Scientist: The target is a bacterial PIN domain-containing protein: MSYLLDTHVFLWALSNPDRIRSEIRALILNPLYPVFISAISAVEISIKQTLGKLQAPNNLEQEIEKRGFQTLALEYRHGARLRHLPNHHQDPFDRLLLAQALEESLTLITHDKKLTSYSAKVLLT

The starting nanobody, numbered sequentially along its chain, is: QVQLQESGGGLVQPGGSLRLSCAASGTISKYSTLGWYRQAPGKERELVASITSGDRAGYAESVEGRFTISRDNVKNTLYLQMNSLKPEDTAMYYCRDFRTRSWGQGTQVTVSS

The two are predicted to dock like this:
Amino acid sequence: MSYLLDTHVFLWALSNPDRIRSEIRALILNPLYPVFISAISAVEISIKQTLGKLQAPNNLEQEIEKRGFQTLALEYRHGARLRHLPNHHQDPFDRLLLAQALEESLTLITHDKKLTSYSAKVLLT
Amino acid sequence: QVQLQESGGGLVQPGGSLRLSCAASGTISKYSTLGWYRQAPGKERELVASITSGDRAGYAESVEGRFTISRDNVKNTLYLQMNSLKPEDTAMYYCRDFRTRSWGQGTQVTVSS
Repeated sequence: MSYLLDTHVFLWALSNPDRIRSEIRALILNPLYPVFISAISAVEISIKQTLGKLQAPNNLEQEIEKRGFQTLALEYRHGARLRHLPNHHQDPFDRLLLAQALEESLTLITHDKKLTSYSAKVLLT
Repeated sequence: QVQLQESGGGLVQPGGSLRLSCAASGTISKYSTLGWYRQAPGKERELVASITSGDRAGYAESVEGRFTISRDNVKNTLYLQMNSLKPEDTAMYYCRDFRTRSWGQGTQVTVSS
């Protein structure tokens, strides 16, 4: 089973791990379960920090490595899948993360309860 | 463009040891998580060991204490040391680079009296 963290869960893993449910925290700490961090999260963090909406460390790639997470590149097919997702009221970054998770057969870990309605491959924390 | 080639499989007696190698045709990123999977006949491919870029290893419960995963980033090689082998370890063993999502072709391990 392989996982993709949404951006907020990734930031919690870095700074506030107790905000992640304990059973989910155990999964992402176990090296047997690959955990991915999307390039989309780097984009979201950069944009939202510039707007004053989010705080994050400057050395994200080093923080990813330190935790044994794996980077996941954005490809054209991830963006293309976005056109086929229902519900246009969701955050575009979350929608693209979901599209990427579906395309790559990853389980998306998110705090956003609304995303669970799109797929059984969404794990709420 | 990394291509992976497993080697080191073979026939061994129960209790024996083997060391599998996975060689890459190009450079494996030092940031990649690497893993060994196995697939027995009629079963799904399962992850048995993984190693992060920081050399933190994880093992399936069925192999923990008997298998050791390691990597050599200079040689672009992933290893699996398999000790105390059992008949249930009989399978085709595959390596994988999680960053590129590449597979190798596999190497057969057969544990039989």

Colleague: All the structures and outcomes here are computed predictions about the binding interface, not measurements.

Scientist: The first round puts isoleucine in place of Ser32, in the binder's CDR1. The serine only grazes the target's Gln70. What happens?

Colleague: The substitution is predicted to be harmless, and the starting design remains the parent. Isoleucine also just brushes Gln70. Some contacts shift elsewhere, but the larger side chain seems to find little to grip.

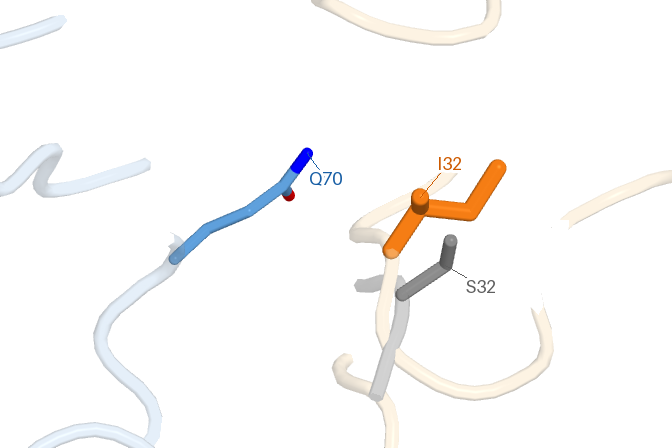
Isoleucine in place of Ser32 near the target's Gln70, with the old side chain gray, the new one orange and target residues blue. The close-ups each come from a single predicted structure, whose polar contacts are dashed; the text follows the consensus of the predictions, so the two can differ.

Scientist: What about phenylalanine in place of Arg56, in CDR2? The arginine lies against the target's Pro31 and hydrogen-bonds to the backbone of its Leu29 and Arg67.

Colleague: That ranks worse, and the variant has no reliable predicted pose. A phenyl ring could cover a proline, but it cannot donate hydrogen bonds to backbone carbonyls, which may be the problem.

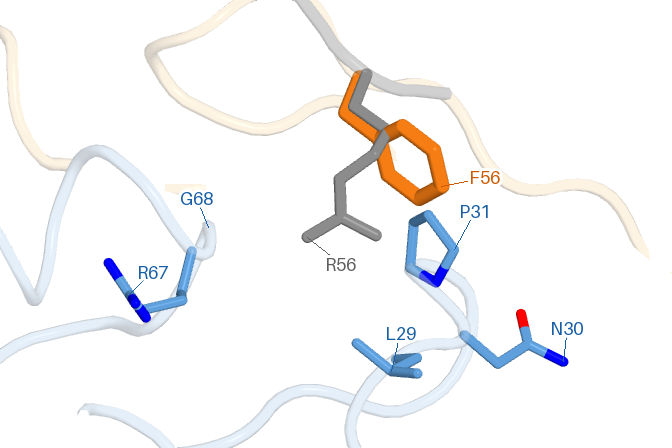
Phenylalanine in place of Arg56, laid onto the parent's pose beside the target's Leu29, Pro31 and Arg67.

Scientist: In CDR3, Phe98 rests on the target's Pro34. How does valine in its place fare?

Colleague: It scores level with the parent, so phenylalanine stays. Valine touches both Pro34 and the target's Phe36, suggesting that a smaller hydrophobic side chain can serve this nonpolar patch.

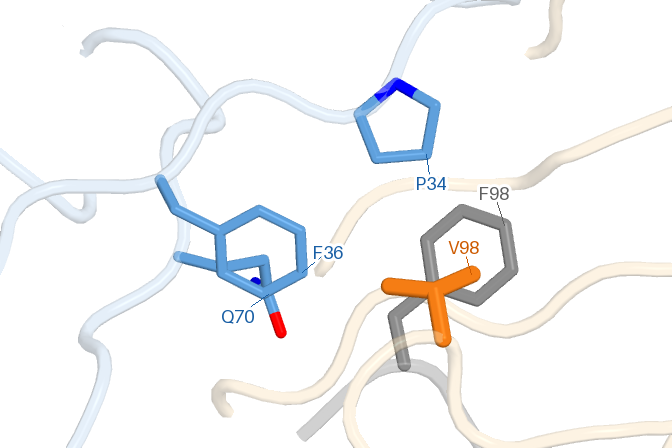
Valine in place of Phe98, with the target's Pro34, Phe36 and Gln70.

Scientist: And arginine in place of Gly58? That CDR2 glycine makes only glancing contact with the target's Pro31 and Leu32.

Colleague: It brings a large predicted loss, with no dependable placement on the target. Glycine may let this part of the binder approach the target's loop closely, leaving no room for a long, charged side chain.

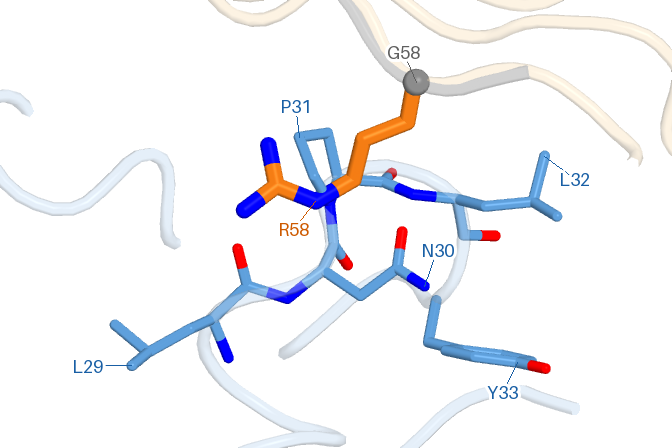
Arginine in place of Gly58, laid onto the parent's pose near the target's Pro31 and Leu32.

Scientist: Suppose valine goes in place of Arg56, which still touches the target's Pro31 and bonds to the backbone at Leu29 and Arg67.

Colleague: The variant scores below the parent, and its pose is uncertain. Valine is short and nonpolar, so it presumably can neither reach that backbone nor bond to it.

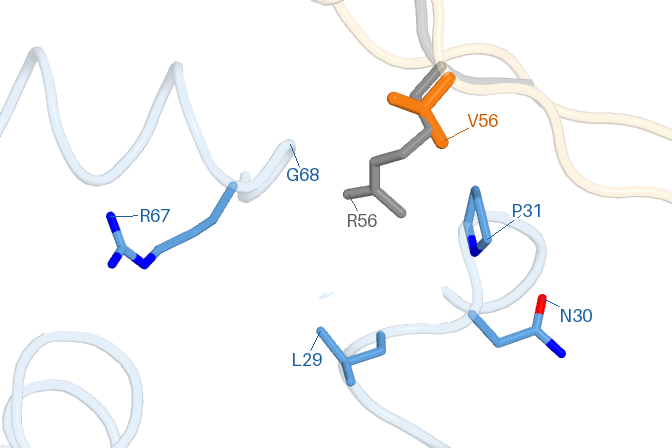
Valine in place of Arg56, with the target's Leu29, Pro31 and Arg67.

Scientist: Next is aspartate in place of Thr52, a CDR2 residue that sits against the target's Gly68.

Colleague: This ranks better and becomes the parent. Aspartate keeps the Gly68 contact. The binder's Arg56 gives up Pro31 and its bond to Arg67, and gains bonds to the backbone of the target's Glu65 and Lys66, while the binder's Phe98 reaches Phe36. The benefit may be indirect, but the contacts don't settle its cause.

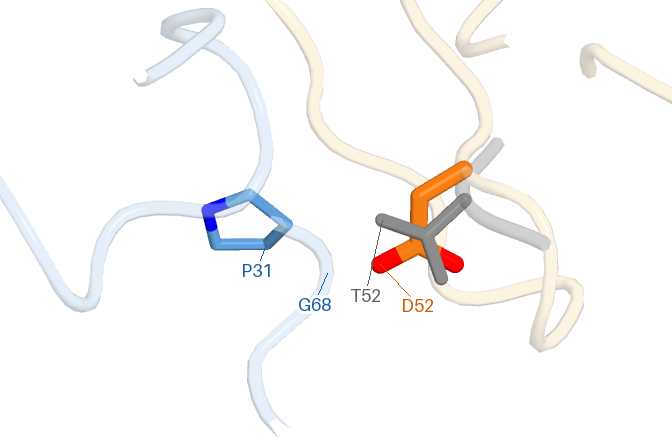
Aspartate in place of Thr52, with the target's Pro31 and Gly68.

Scientist: With Asp52 carried forward, what does leucine in place of Gly54 do? This CDR2 glycine has no consistent contact with the target.

Colleague: It gives a predicted gain, so Leu54 joins the parent. Leucine lies against the target's Arg67 and Gly68, and the binder's Arg56 returns to Pro31 and the Arg67 backbone. The binder's Ser50 loses its backbone hydrogen bonds, and Asp52 eases away from Gly68. A side chain here probably covers surface that glycine leaves unused.

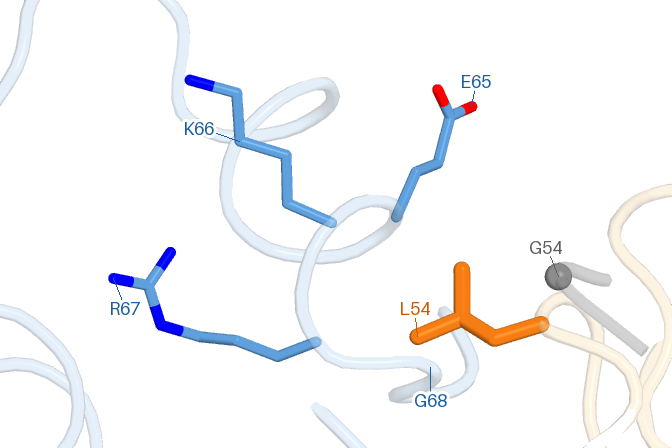
Leucine in place of Gly54, beside the target's Glu65 to Gly68.

Scientist: Now aspartate in place of Arg56, which in this parent meets the target's Pro31 and bonds to the Arg67 backbone?

Colleague: It ranks far worse, and no convincing pose emerges. A short, negative side chain is likely a poor partner for backbone carbonyl oxygens, which are themselves partly negative.

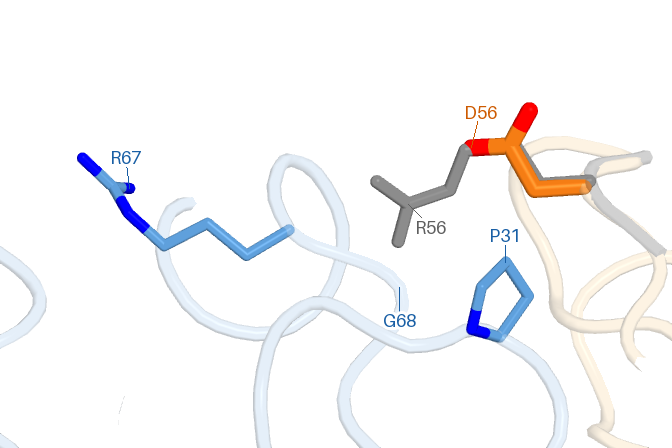
Aspartate in place of Arg56, laid onto the parent's pose by the target's Pro31, Arg67 and Gly68.

Scientist: The binder's Leu54 leans on the target's Arg67 and Gly68. What if asparagine takes its place?

Colleague: The two rank about equally, and leucine is kept. Asparagine hydrogen-bonds to the backbone of the target's Glu65 and Lys66 instead. This helix end appears to accept either nonpolar packing or polar bonding from a side chain of that size.

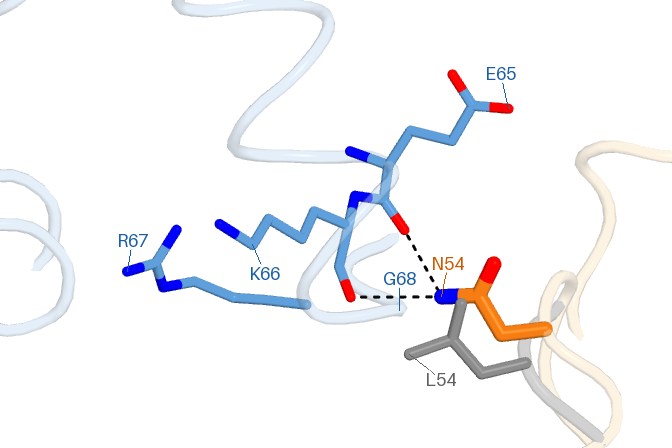
Asparagine in place of Leu54, beside the target's Glu65 to Gly68.

Scientist: And glutamine in place of Asp52, which by now only skims the target's Pro31 and Gly68?

Colleague: That is predicted to be harmless, and the parent stands. Glutamine contacts both residues more fully, but the binder's Leu54 loses Gly68 and its Arg56 loses the bond to Arg67, so the changes may cancel. A negative charge at 52 seems unnecessary in this parent.

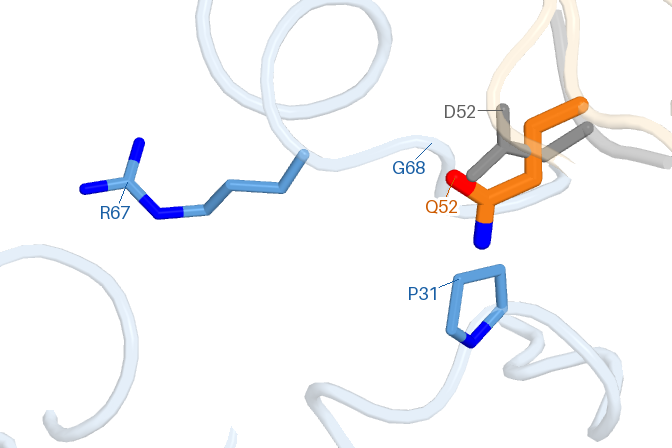
Glutamine in place of Asp52, with the target's Pro31, Arg67 and Gly68.

Scientist: The binder's Phe98 currently covers the target's Pro34 and Phe36. How about tyrosine in its place?

Colleague: There is no real change in rank, so it isn't adopted. Tyrosine holds both contacts and extends to the target's Gln70. Taken with valine, this suggests that the patch accepts nonpolar surface in several shapes.

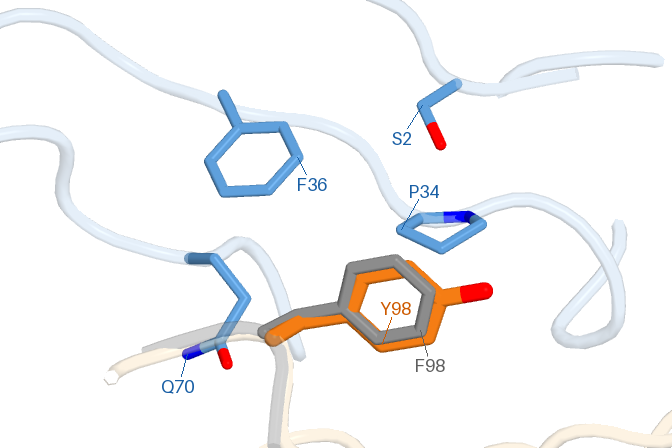
Tyrosine in place of Phe98, with the target's Pro34, Phe36 and Gln70.

Scientist: What follows from lysine in place of Ser50, the CDR2 residue nestled against the target's Leu32?

Colleague: The design scores far below the parent and lacks a trustworthy pose. Serine probably fits a tight space against that loop, where lysine would crowd the target and bury a charge.

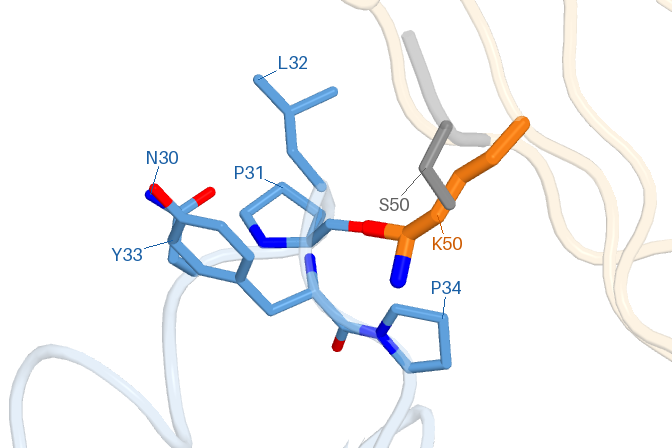
Lysine in place of Ser50, beside the target's Pro31, Leu32 and Pro34.

Scientist: Take threonine in place of Arg101, in CDR3. The arginine touches the target's Leu72 and Glu104 and forms salt bridges with Glu75 and Glu104, though it also sits near the positive Arg77.

Colleague: The predicted loss is large. Threonine makes only faint contact with Arg77, and the salt bridges are gone. Pairing with the glutamates apparently outweighs any repulsion from Arg77.

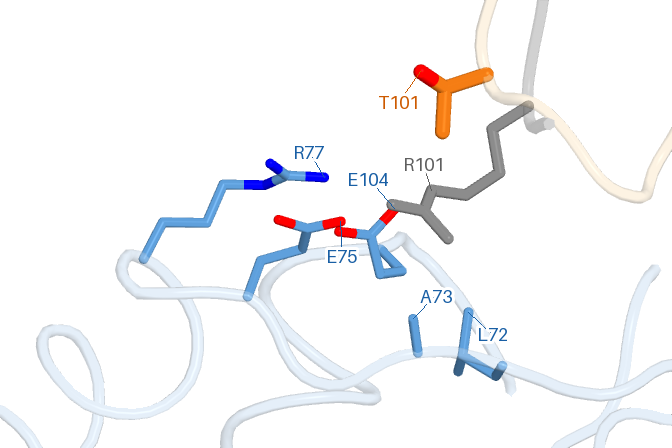
Threonine in place of Arg101, with the target's Leu72, Glu75, Arg77 and Glu104.

Scientist: Then alanine in place of Thr33, in CDR1? The threonine touches the target's Pro34, and its backbone hydrogen-bonds to Gln70.

Colleague: This is predicted to be helpful, and Ala33 enters the parent. The backbone bond survives, and alanine sits against Gln70 rather than Pro34. The binder's Ser50 regains a bond to the target's Leu32 backbone, while its Phe98 loses Phe36. The smaller side chain may let the surfaces settle together more snugly.

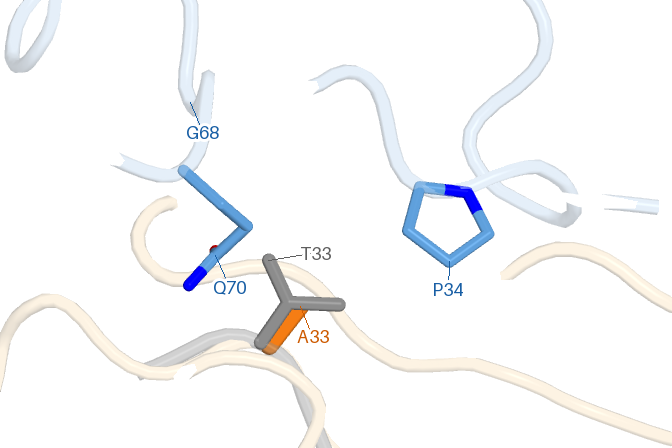
Alanine in place of Thr33, with the target's Pro34, Gly68 and Gln70.

Scientist: On this new parent, Arg56 still lies on the target's Pro31 and bonds to the Arg67 backbone. What does tyrosine do in its place?

Colleague: It ranks far worse, with its position on the target unresolved. Tyrosine can donate a hydrogen bond, but its rigid ring probably cannot aim the hydroxyl where the flexible arginine reaches.

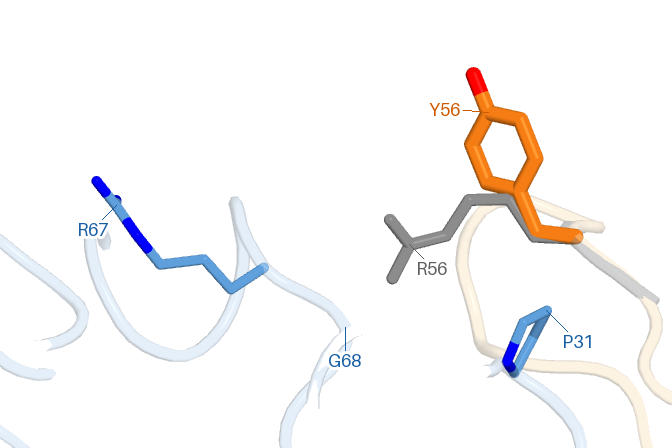
Tyrosine in place of Arg56, laid onto the parent's pose by the target's Pro31, Arg67 and Gly68.

Scientist: And asparagine in place of Arg56, facing the same proline and backbone?

Colleague: That scores below the parent. Asparagine keeps the Pro31 contact but makes no bond to Arg67, and the binder's Leu54 loses touch with Arg67 too. The amide is a donor, but likely too short to bridge the gap.

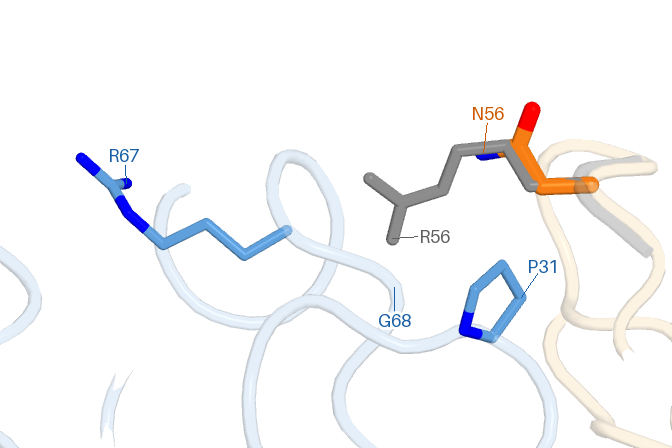
Asparagine in place of Arg56, with the target's Pro31, Arg67 and Gly68.

Scientist: How does leucine in place of Arg56 compare, at that spot between the target's Pro31 and Arg67?

Colleague: It is predicted to be very harmful, and the complex has no well-defined pose. As with valine and phenylalanine, nonpolar bulk seems unable to replace the hydrogen bonding.

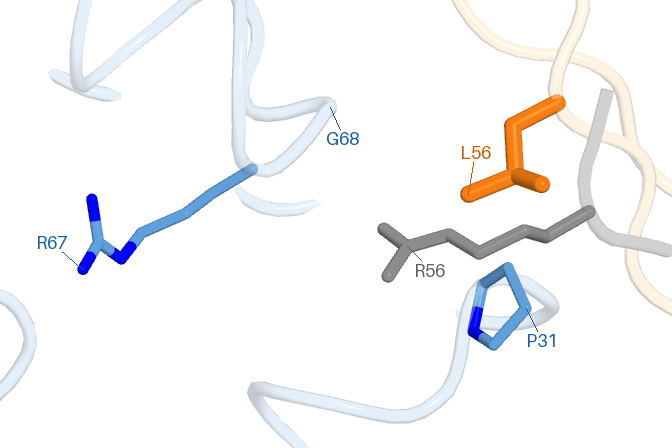
Leucine in place of Arg56, with the target's Pro31, Arg67 and Gly68.

Scientist: What about aspartate in place of Arg56 again, now with Ala33 present and the arginine's Pro31 and Arg67 contacts unchanged?

Colleague: It too ranks far worse, without a credible pose. The substitution at 33 evidently cannot make up for a short acid where a long donor used to be.

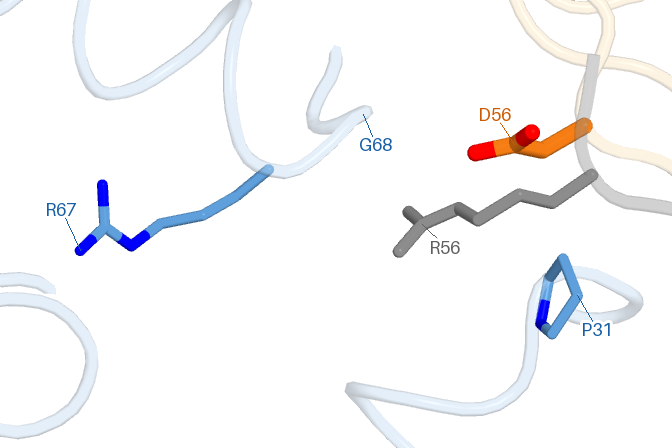
Aspartate in place of Arg56 in the Ala33 parent, with the target's Pro31, Arg67 and Gly68.

Scientist: Which design comes out best overall?

Colleague: The one carrying Ala33, Asp52 and Leu54. It ranks far better than the start, and its interface is predicted with confidence. Its sequence is: QVQLQESGGGLVQPGGSLRLSCAASGTISKYSALGWYRQAPGKERELVASIDSLDRAGYAESVEGRFTISRDNVKNTLYLQMNSLKPEDTAMYYCRDFRTRSWGQGTQVTVSS

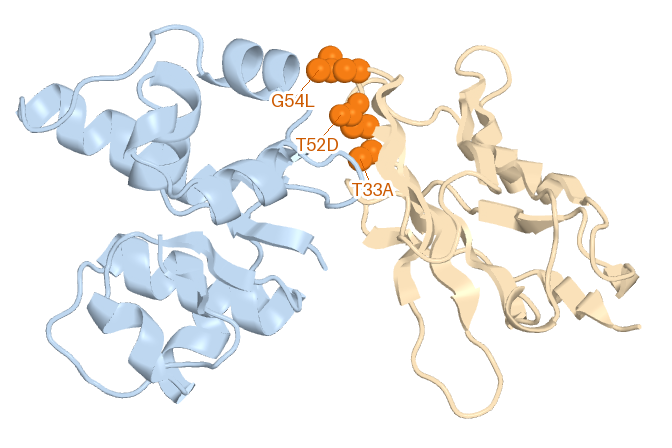
The final complex, with the target pale blue, the binder pale orange and the side chains that differ from the start as orange spheres.

Scientist: So what does this target want from a binder?

Colleague: The predictions favor arginine at binder position 56, spanning the target's Pro31 and the Arg67 backbone, and at 101, pairing with Glu104. They favor small residues where the fit seems close: alanine at 33 by Gln70, serine at 50 by Leu32 and glycine at 58.

Position 54 does better with a medium-sized side chain against the helix end, either leucine or asparagine. Position 52 takes aspartate or glutamine, and 98 takes phenylalanine, tyrosine or valine over Pro34. The binder's Tyr31, Leu47 and Arg99 also meet the target, at Glu65 and Gln70, at Leu32 and at Thr71 respectively, but their importance is untested.

The predictions argue against long, positive side chains at 50 or 58, against giving up the salt bridge at 101, and against aromatic, aliphatic or short polar replacements for Arg56.